Side-chain changes in a minibinder against sporulation protein YqfC

The target, sporulation protein YqfC: MLNVIDNALRDKNYYVCLYDNCVYIYNYEVIISFGKSSIALKACDKKICISGNDLKIKKLMTKELLIEGDIKSVKYE

The starting design, an 86-residue minibinder: SSEKRVKELGEEAKQGTLSESGVNTLLTIMRAAAKSLDKKLVKEITKAIVAYANNGPESARDFKLKALQEAQDIQEEHDKLLAANQ

Co-folded model of the target and the binder:
């Protein structure tokens, strides 16, 4: 959340919104892998790894992804 | 054989030409593989479903979501069966 303004100012077209029980990703490039404990995707040359429990892909739209579950971490690599 | 069929459908998924019928075939094989504790085949089919989600037509987004969700459910059942058979 705190980097949303920075991403806009740097002309980056993706962001990740973290809520208690879900993660919303805007403008991801590809899904790398998925499972109930982790989901990995690529956005703007970065690998984004979401770790947790009972992760479920709730919504899939053109370059939008909503993941529900018990979110433990969101990491850039 | 199931391995040969999975390879063929996986290649179609990578090329963006896999049909919804082909995806349903992959999921059927995946359910059987999970029940037989075939870790390798479950993993290979998972990669094919991811490739379909990435490369398939955007008009199929609802079906892509359904396929990803079903694959997640099969993976969960597979993991439970593996734990029970430790």
């Amino acid at each position: 959340m705190l980097n949303v303004i920075d991403n806009a100012l740097r002309d980056k077209n993706y962001y990740v919104c973290l809520y208690d029980n879900c993660v919303y990703i805007y403008n991801y490039e590809v899904i790398i892998s998925f499972g109930k404990s982790s989901i990995a995707l690529k956005a703007c040359d970065k690998k984004i790894c979401i770790s947790g429990n009972d992760l479920k892909i709730k919504k899939l739209m053109t370059k939008e992804l909503l993941i529900e579950g018990d979110i433990k971490s969101v990491k850039y690599e | 054989s199931s391995e040969k069929r999975v390879k063929e459908l996986g290649e179609e998924a990578k090329q963006g030409t896999l049909s919804e019928s082909g995806v349903n075939t992959l999921l059927t094989i995946m359910r059987a593989a999970a029940k037989s504790l075939d870790k390798k085949l479950v993993k290979e089919i998972t990669k094919a479903i991811v490739a379909y989600a990435n490369n398939g037509p955007e008009s199929a987004r609802d079906f892509k979501l359904k396929a990803l969700q079903e694959a997640q459910d099969i993976q969960e059942e597979h993991d439970k069966l593996l734990a029970a058979n430790q």

The site spans two stretches of the target, both largely strand. One presents Val30, Ile31 and Phe34, followed by Lys36 in a loop, and the other runs from Leu55 to Met61. The binder meets them with its third and fourth helices. All structures and binding outcomes described here are computed, not measured.

1. The first variant puts tryptophan in place of binder Leu65, which lies in helix 4 against target Ile57, Lys58, Lys59 and Leu60. The swap is predicted to leave a far weaker binder than the starting design. No reliable bound arrangement emerges, possibly because the indole ring is too large to lie along this strand.

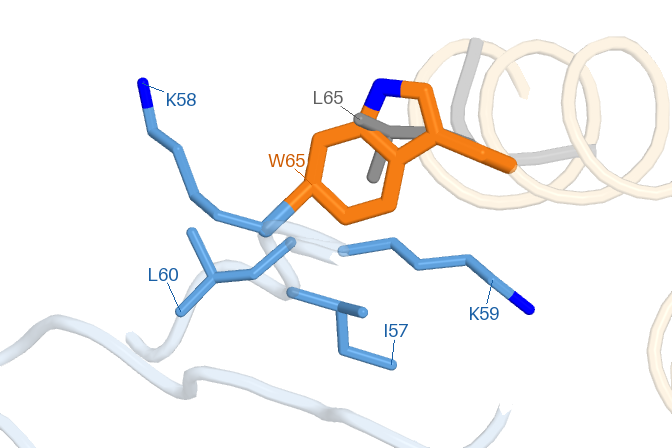
Tryptophan (orange) in place of binder Leu65 (gray), with target Ile57, Lys58, Lys59 and Leu60 (blue). Throughout, dashed lines are the polar contacts of just the one model drawn; the text counts only contacts that most of the models share.

2. Glutamate goes in place of binder Leu68, a helix 4 residue touching target Phe34 and Ile57. The modelled interaction suffers greatly relative to the starting design. The binder cannot be placed with confidence, and the cost of burying a charge between two hydrophobic side chains is a likely cause.

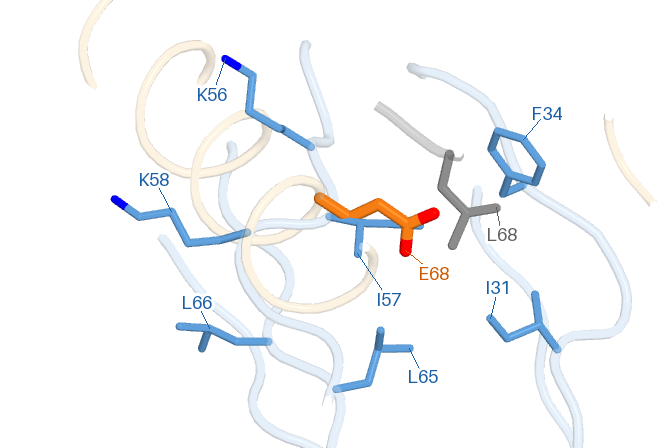
Glutamate in place of binder Leu68, overlaid on the earlier pose, with target residues including Ile31, Phe34 and Ile57.

3. This variant has glutamate in place of binder Leu65 and asparagine in place of Gln75, both in helix 4. The leucine rests on target Ile57 to Leu60, and the glutamine hydrogen-bonds to the backbone of target Phe34. When both changes enter the starting design, predicted binding declines steeply. No dependable pose results. Lost hydrophobic contact, a shorter amide or both could be responsible.

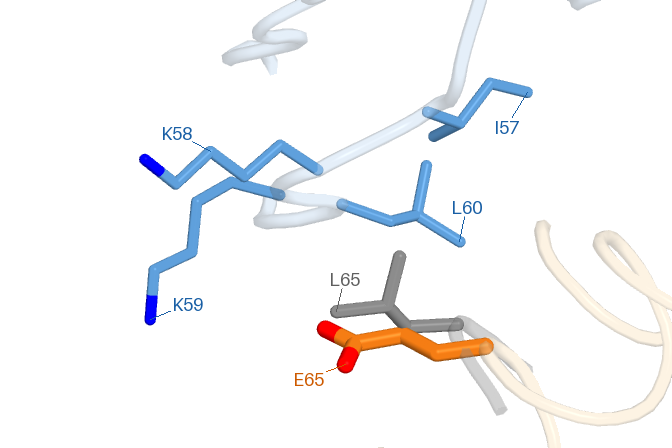
Glutamate in place of binder Leu65, with target Ile57 to Leu60.

4. Methionine goes in place of binder Asn54, which sits in helix 3, touches target Val30 and Ile31, and hydrogen-bonds to the Ile31 backbone. Placed in the starting design, it shifts computed binding unfavorably. The pose becomes uncertain, perhaps because methionine cannot reproduce the amide's hydrogen bond.

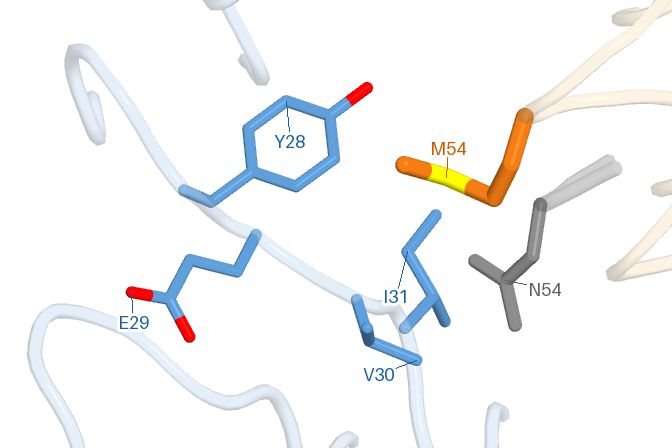
Methionine in place of binder Asn54, with target Tyr28, Glu29, Val30 and Ile31.

5. Alanine in place of binder Thr46 (helix 3) is paired with methionine in place of Gln75 (helix 4). The threonine rests against target Phe34, and the glutamine bonds to its backbone. Together the changes are predicted to make a far stronger binder, which becomes the best design so far. Both new side chains contact Phe34, and binder Gln72 now bonds to its backbone. Binder Arg61 and Gln69 also gain contacts with target Leu60 and Lys56, respectively. A less polar setting for the aromatic ring may explain the gain, though neither change can be credited alone.

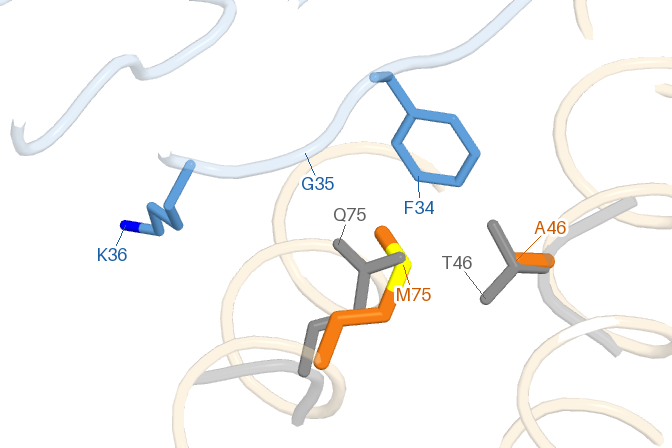
Alanine in place of binder Thr46 and methionine in place of Gln75, with target Phe34, Gly35 and Lys36.

6. Alanine goes in place of binder Leu68, the neighbor of target Phe34 and Ile57. The predicted interaction is essentially unaffected, and leucine is retained. Alanine still touches Phe34 but no longer Ile57. Binder Arg61 and Lys64 leave target Leu60, while binder Gln72 adds contacts with target Gly35 and Lys36. These shifts may offset each other, and the position seems to accept a small nonpolar residue more readily than a negative charge.

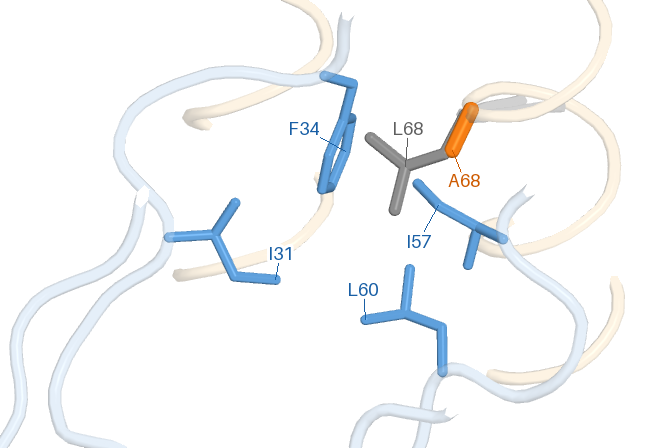
Alanine in place of binder Leu68, with target Ile31, Phe34, Ile57 and Leu60.

7. Proline goes in place of binder Asn54, whose amide bonds to the backbone of target Ile31. When it is introduced into the best design so far, modelled binding declines sharply. Proline only grazes target Thr62, and binder Arg61, Lys64 and Leu65 lose contact with target Leu60. Proline cannot donate a hydrogen bond and may also distort helix 3.

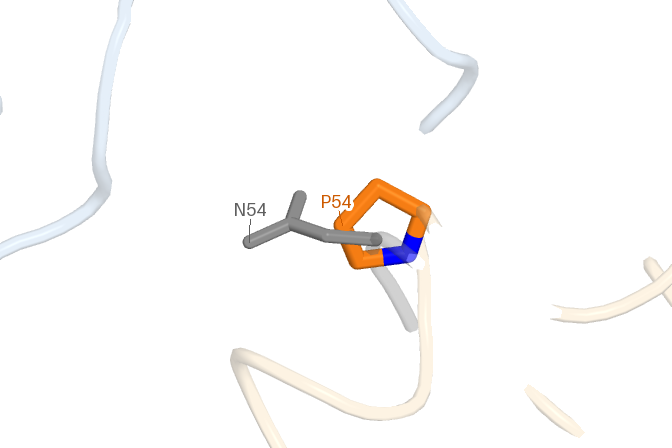
Proline in place of binder Asn54, with the earlier binder overlaid on the new pose.

8. Alanine goes in place of binder Gly56, a loop residue with no consistent target contact. The change leaves predicted binding about where it was and is not carried forward. Alanine likewise makes no lasting contact, which probably explains the indifference, although binder Arg61 loses touch with target Leu60.

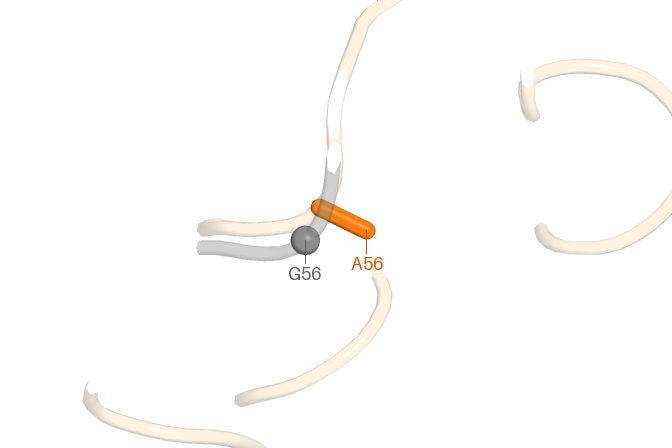
Alanine in place of binder Gly56, with no target residue near enough to draw.

9. Glycine goes in place of binder Ala71, which contacts target Phe34 from helix 4. The swap is expected to yield a stronger binder, and this variant becomes the best design so far. Glycine hardly reaches Phe34, but binder Gln72 gains a bond to the backbone of target Gly35 and a contact with Lys36. Removing the methyl group may let the helix settle differently. The same gains appear in variant 6 without benefit, however, so they are not a full explanation.

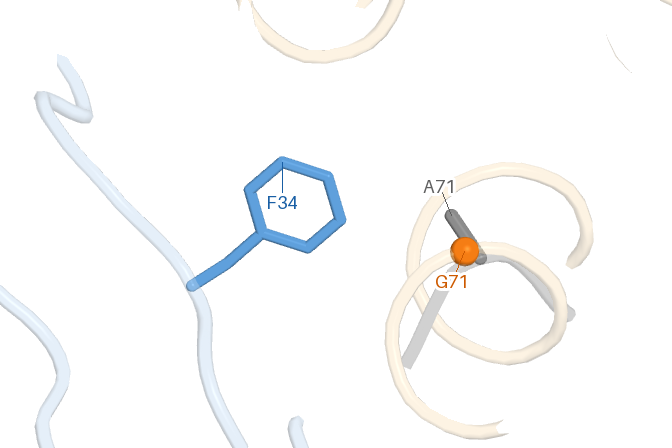
Glycine in place of binder Ala71, with target Phe34.

10. Phenylalanine goes in place of binder Gln72, a helix 4 residue that hydrogen-bonds to the target backbone at Phe34, Gly35, Leu55 and Ile57. The computed interaction suffers heavily against the best design so far. The ring touches all these residues, along with target Ile39 and Lys56, but forms none of the bonds. Broad packing apparently cannot replace an amide that links both stretches of the site.

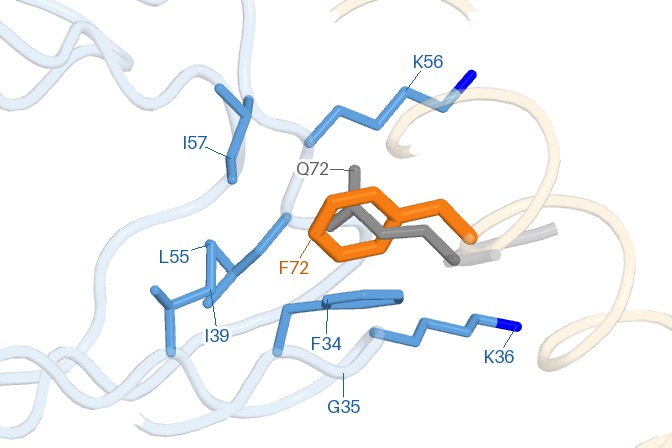
Phenylalanine in place of binder Gln72, with target Phe34 to Lys36, Ile39 and Leu55 to Ile57.

11. This variant carries serine in place of binder Asn54 and methionine in place of Leu65. The asparagine touches target Val30 and bonds to Ile31, while the leucine lies along target Ile57 to Leu60. When both enter the best design so far, predicted binding declines greatly. There is no trustworthy pose to inspect. Serine may be too short and methionine too flexible, but their effects cannot be separated.

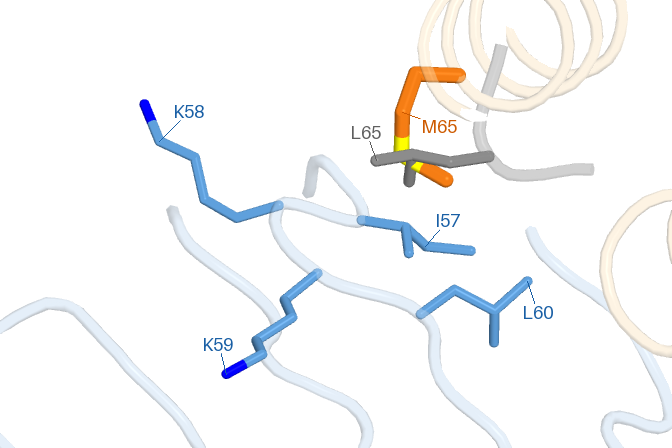
Methionine in place of binder Leu65, with target Ile57 to Leu60.

12. Valine goes in place of binder Gln72, which bonds to the backbone of both target stretches. In the best design so far, it causes a large unfavorable shift in modelled binding. Valine touches only target Phe34, Gly35 and Lys36, and binder Ala46 and Ile49 come away from Phe34. Since small and large hydrophobic residues fare alike here, the missing hydrogen bonds are the likely common cause.

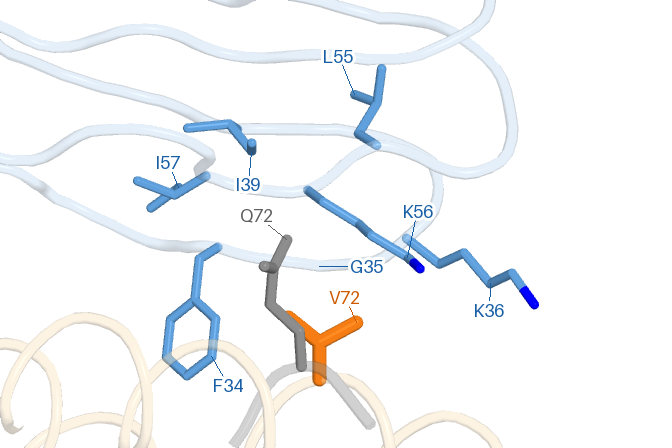
Valine in place of binder Gln72, with target Phe34 to Lys36, Ile39 and Leu55 to Ile57.

13. Glycine goes in place of binder Leu65, which covers target Ile57 to Leu60. The swap is predicted to leave a much weaker binder than the best design so far. Glycine merely brushes Ile57, and binder Gln72 loses its bond to target Phe34 and its contact with Lys56. The leucine probably seats helix 4 on the strand, supporting contacts farther along.

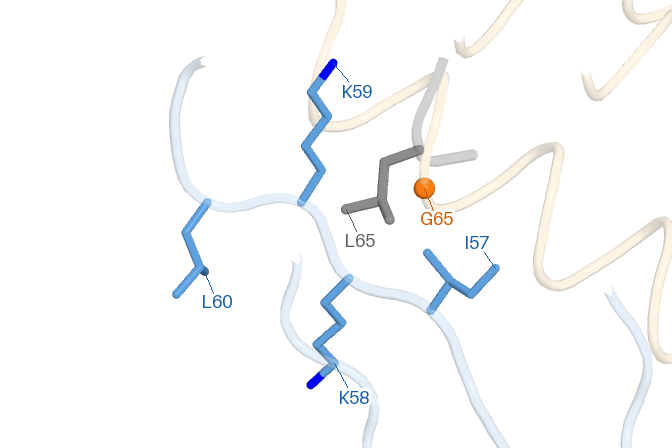
Glycine in place of binder Leu65, with target Ile57 to Leu60.

14. Isoleucine goes in place of binder Glu76, which forms a salt bridge from helix 4 to target Lys36 but also lies near the negatively charged target Asp54. The predicted interaction suffers severely. Isoleucine still touches Lys36 without pairing with its charge, and binder Gln72 loses its bond to target Phe34. The original salt bridge seems to be worth more than both relief from Asp54 and a new bridge between binder Asp73 and target Lys56.

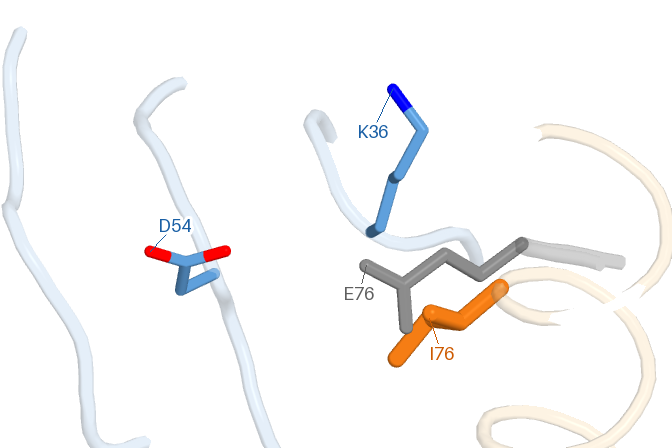
Isoleucine in place of binder Glu76, with target Lys36 and Asp54.

15. Glutamine goes in place of binder Asn54, which touches target Val30 and bonds to the Ile31 backbone. When it enters the best design so far, computed binding declines by a wide margin. The longer amide bonds to target Tyr28 instead, and binder Leu65 loses target Leu60. Side-chain length thus appears to matter even when the functional group is preserved.

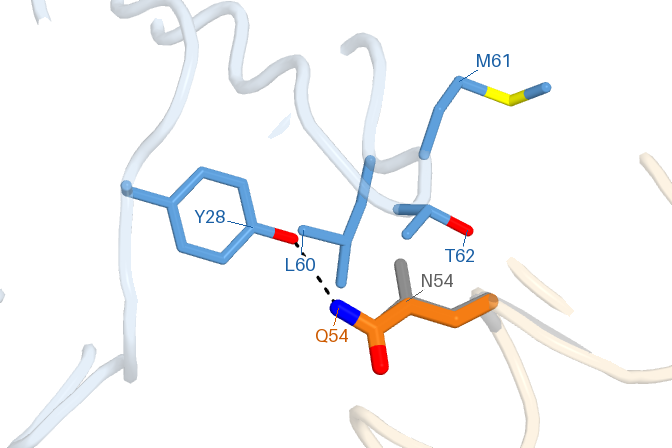
Glutamine in place of binder Asn54, with the earlier binder overlaid on the new pose beside target Tyr28, Leu60, Met61 and Thr62.

16. Alanine goes in place of binder Val50, a helix 3 residue resting on target Ile31 and Phe34. It shifts predicted binding favorably, and the variant becomes the best design so far. Alanine keeps the Phe34 contact and gives up Ile31, against which binder Asn54 now packs again. The smaller side chain may let the asparagine approach the strand more closely.

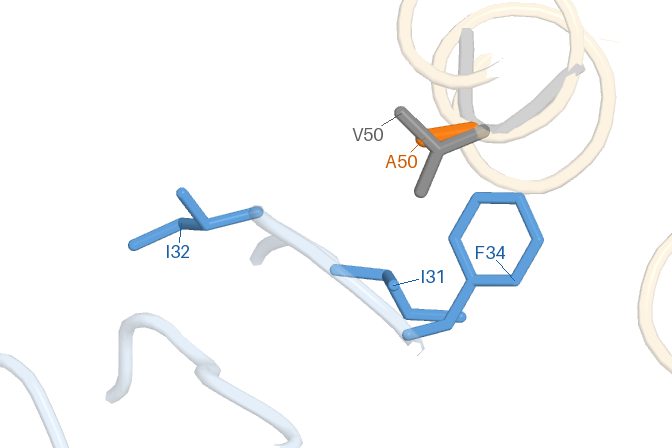
Alanine in place of binder Val50, with target Ile31, Ile32 and Phe34.

17. Glutamate goes in place of binder Asn54, which touches target Val30 and Ile31 and bonds to the latter's backbone. The swap is expected to leave a weaker binder than the best design so far. Glutamate keeps only the Val30 contact, and binder Glu58 no longer rests on target Thr62. A carboxylate that is longer than asparagine's amide and cannot donate a hydrogen bond probably suits this backbone poorly.

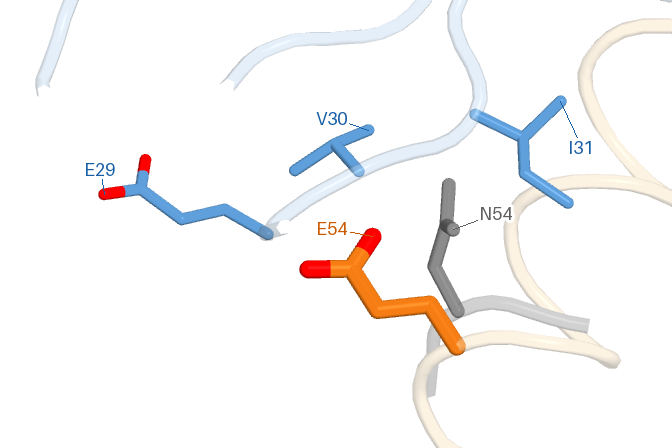
Glutamate in place of binder Asn54, with target Glu29, Val30 and Ile31.

The best design overall is variant 16, with alanine in place of Thr46 and of Val50, glycine in place of Ala71, and methionine in place of Gln75. It is predicted to bind far better than the starting design, and its interface is modelled with confidence.

Its sequence: SSEKRVKELGEEAKQGTLSESGVNTLLTIMRAAAKSLDKKLVKEIAKAIAAYANNGPESARDFKLKALQEGQDIMEEHDKLLAANQ

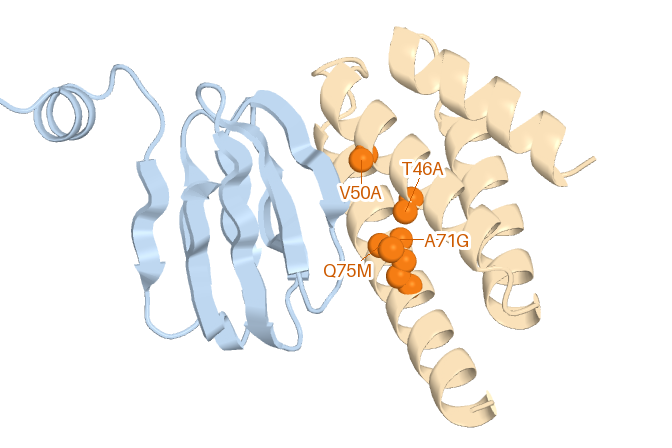
The final complex, with the target pale blue, the binder pale orange and the side chains that differ from the start as orange spheres.

The predictions favor a binder that holds the target's backbone with precisely placed amides. Binder Asn54 bonds to target Ile31, and every replacement tried there fares worse, even glutamine. Binder Gln72 links target Phe34 with Leu55 and Ile57, a role that neither phenylalanine nor valine fills. The models also favor leucine at binder position 65, lying along target Ile57 to Leu60, and glutamate at position 76, paired with target Lys36.

Around target Phe34, the favored binder surface is nonpolar and mostly compact: alanine at 50, glycine at 71, and alanine at 46 together with methionine at 75, alongside Ile49 and Leu68. Position 68 tolerates alanine, but the predictions argue against a negative charge there. They also argue against a very large or absent side chain at 65, and against trading the polar contacts of binder positions 54, 72 and 76 for hydrophobic ones.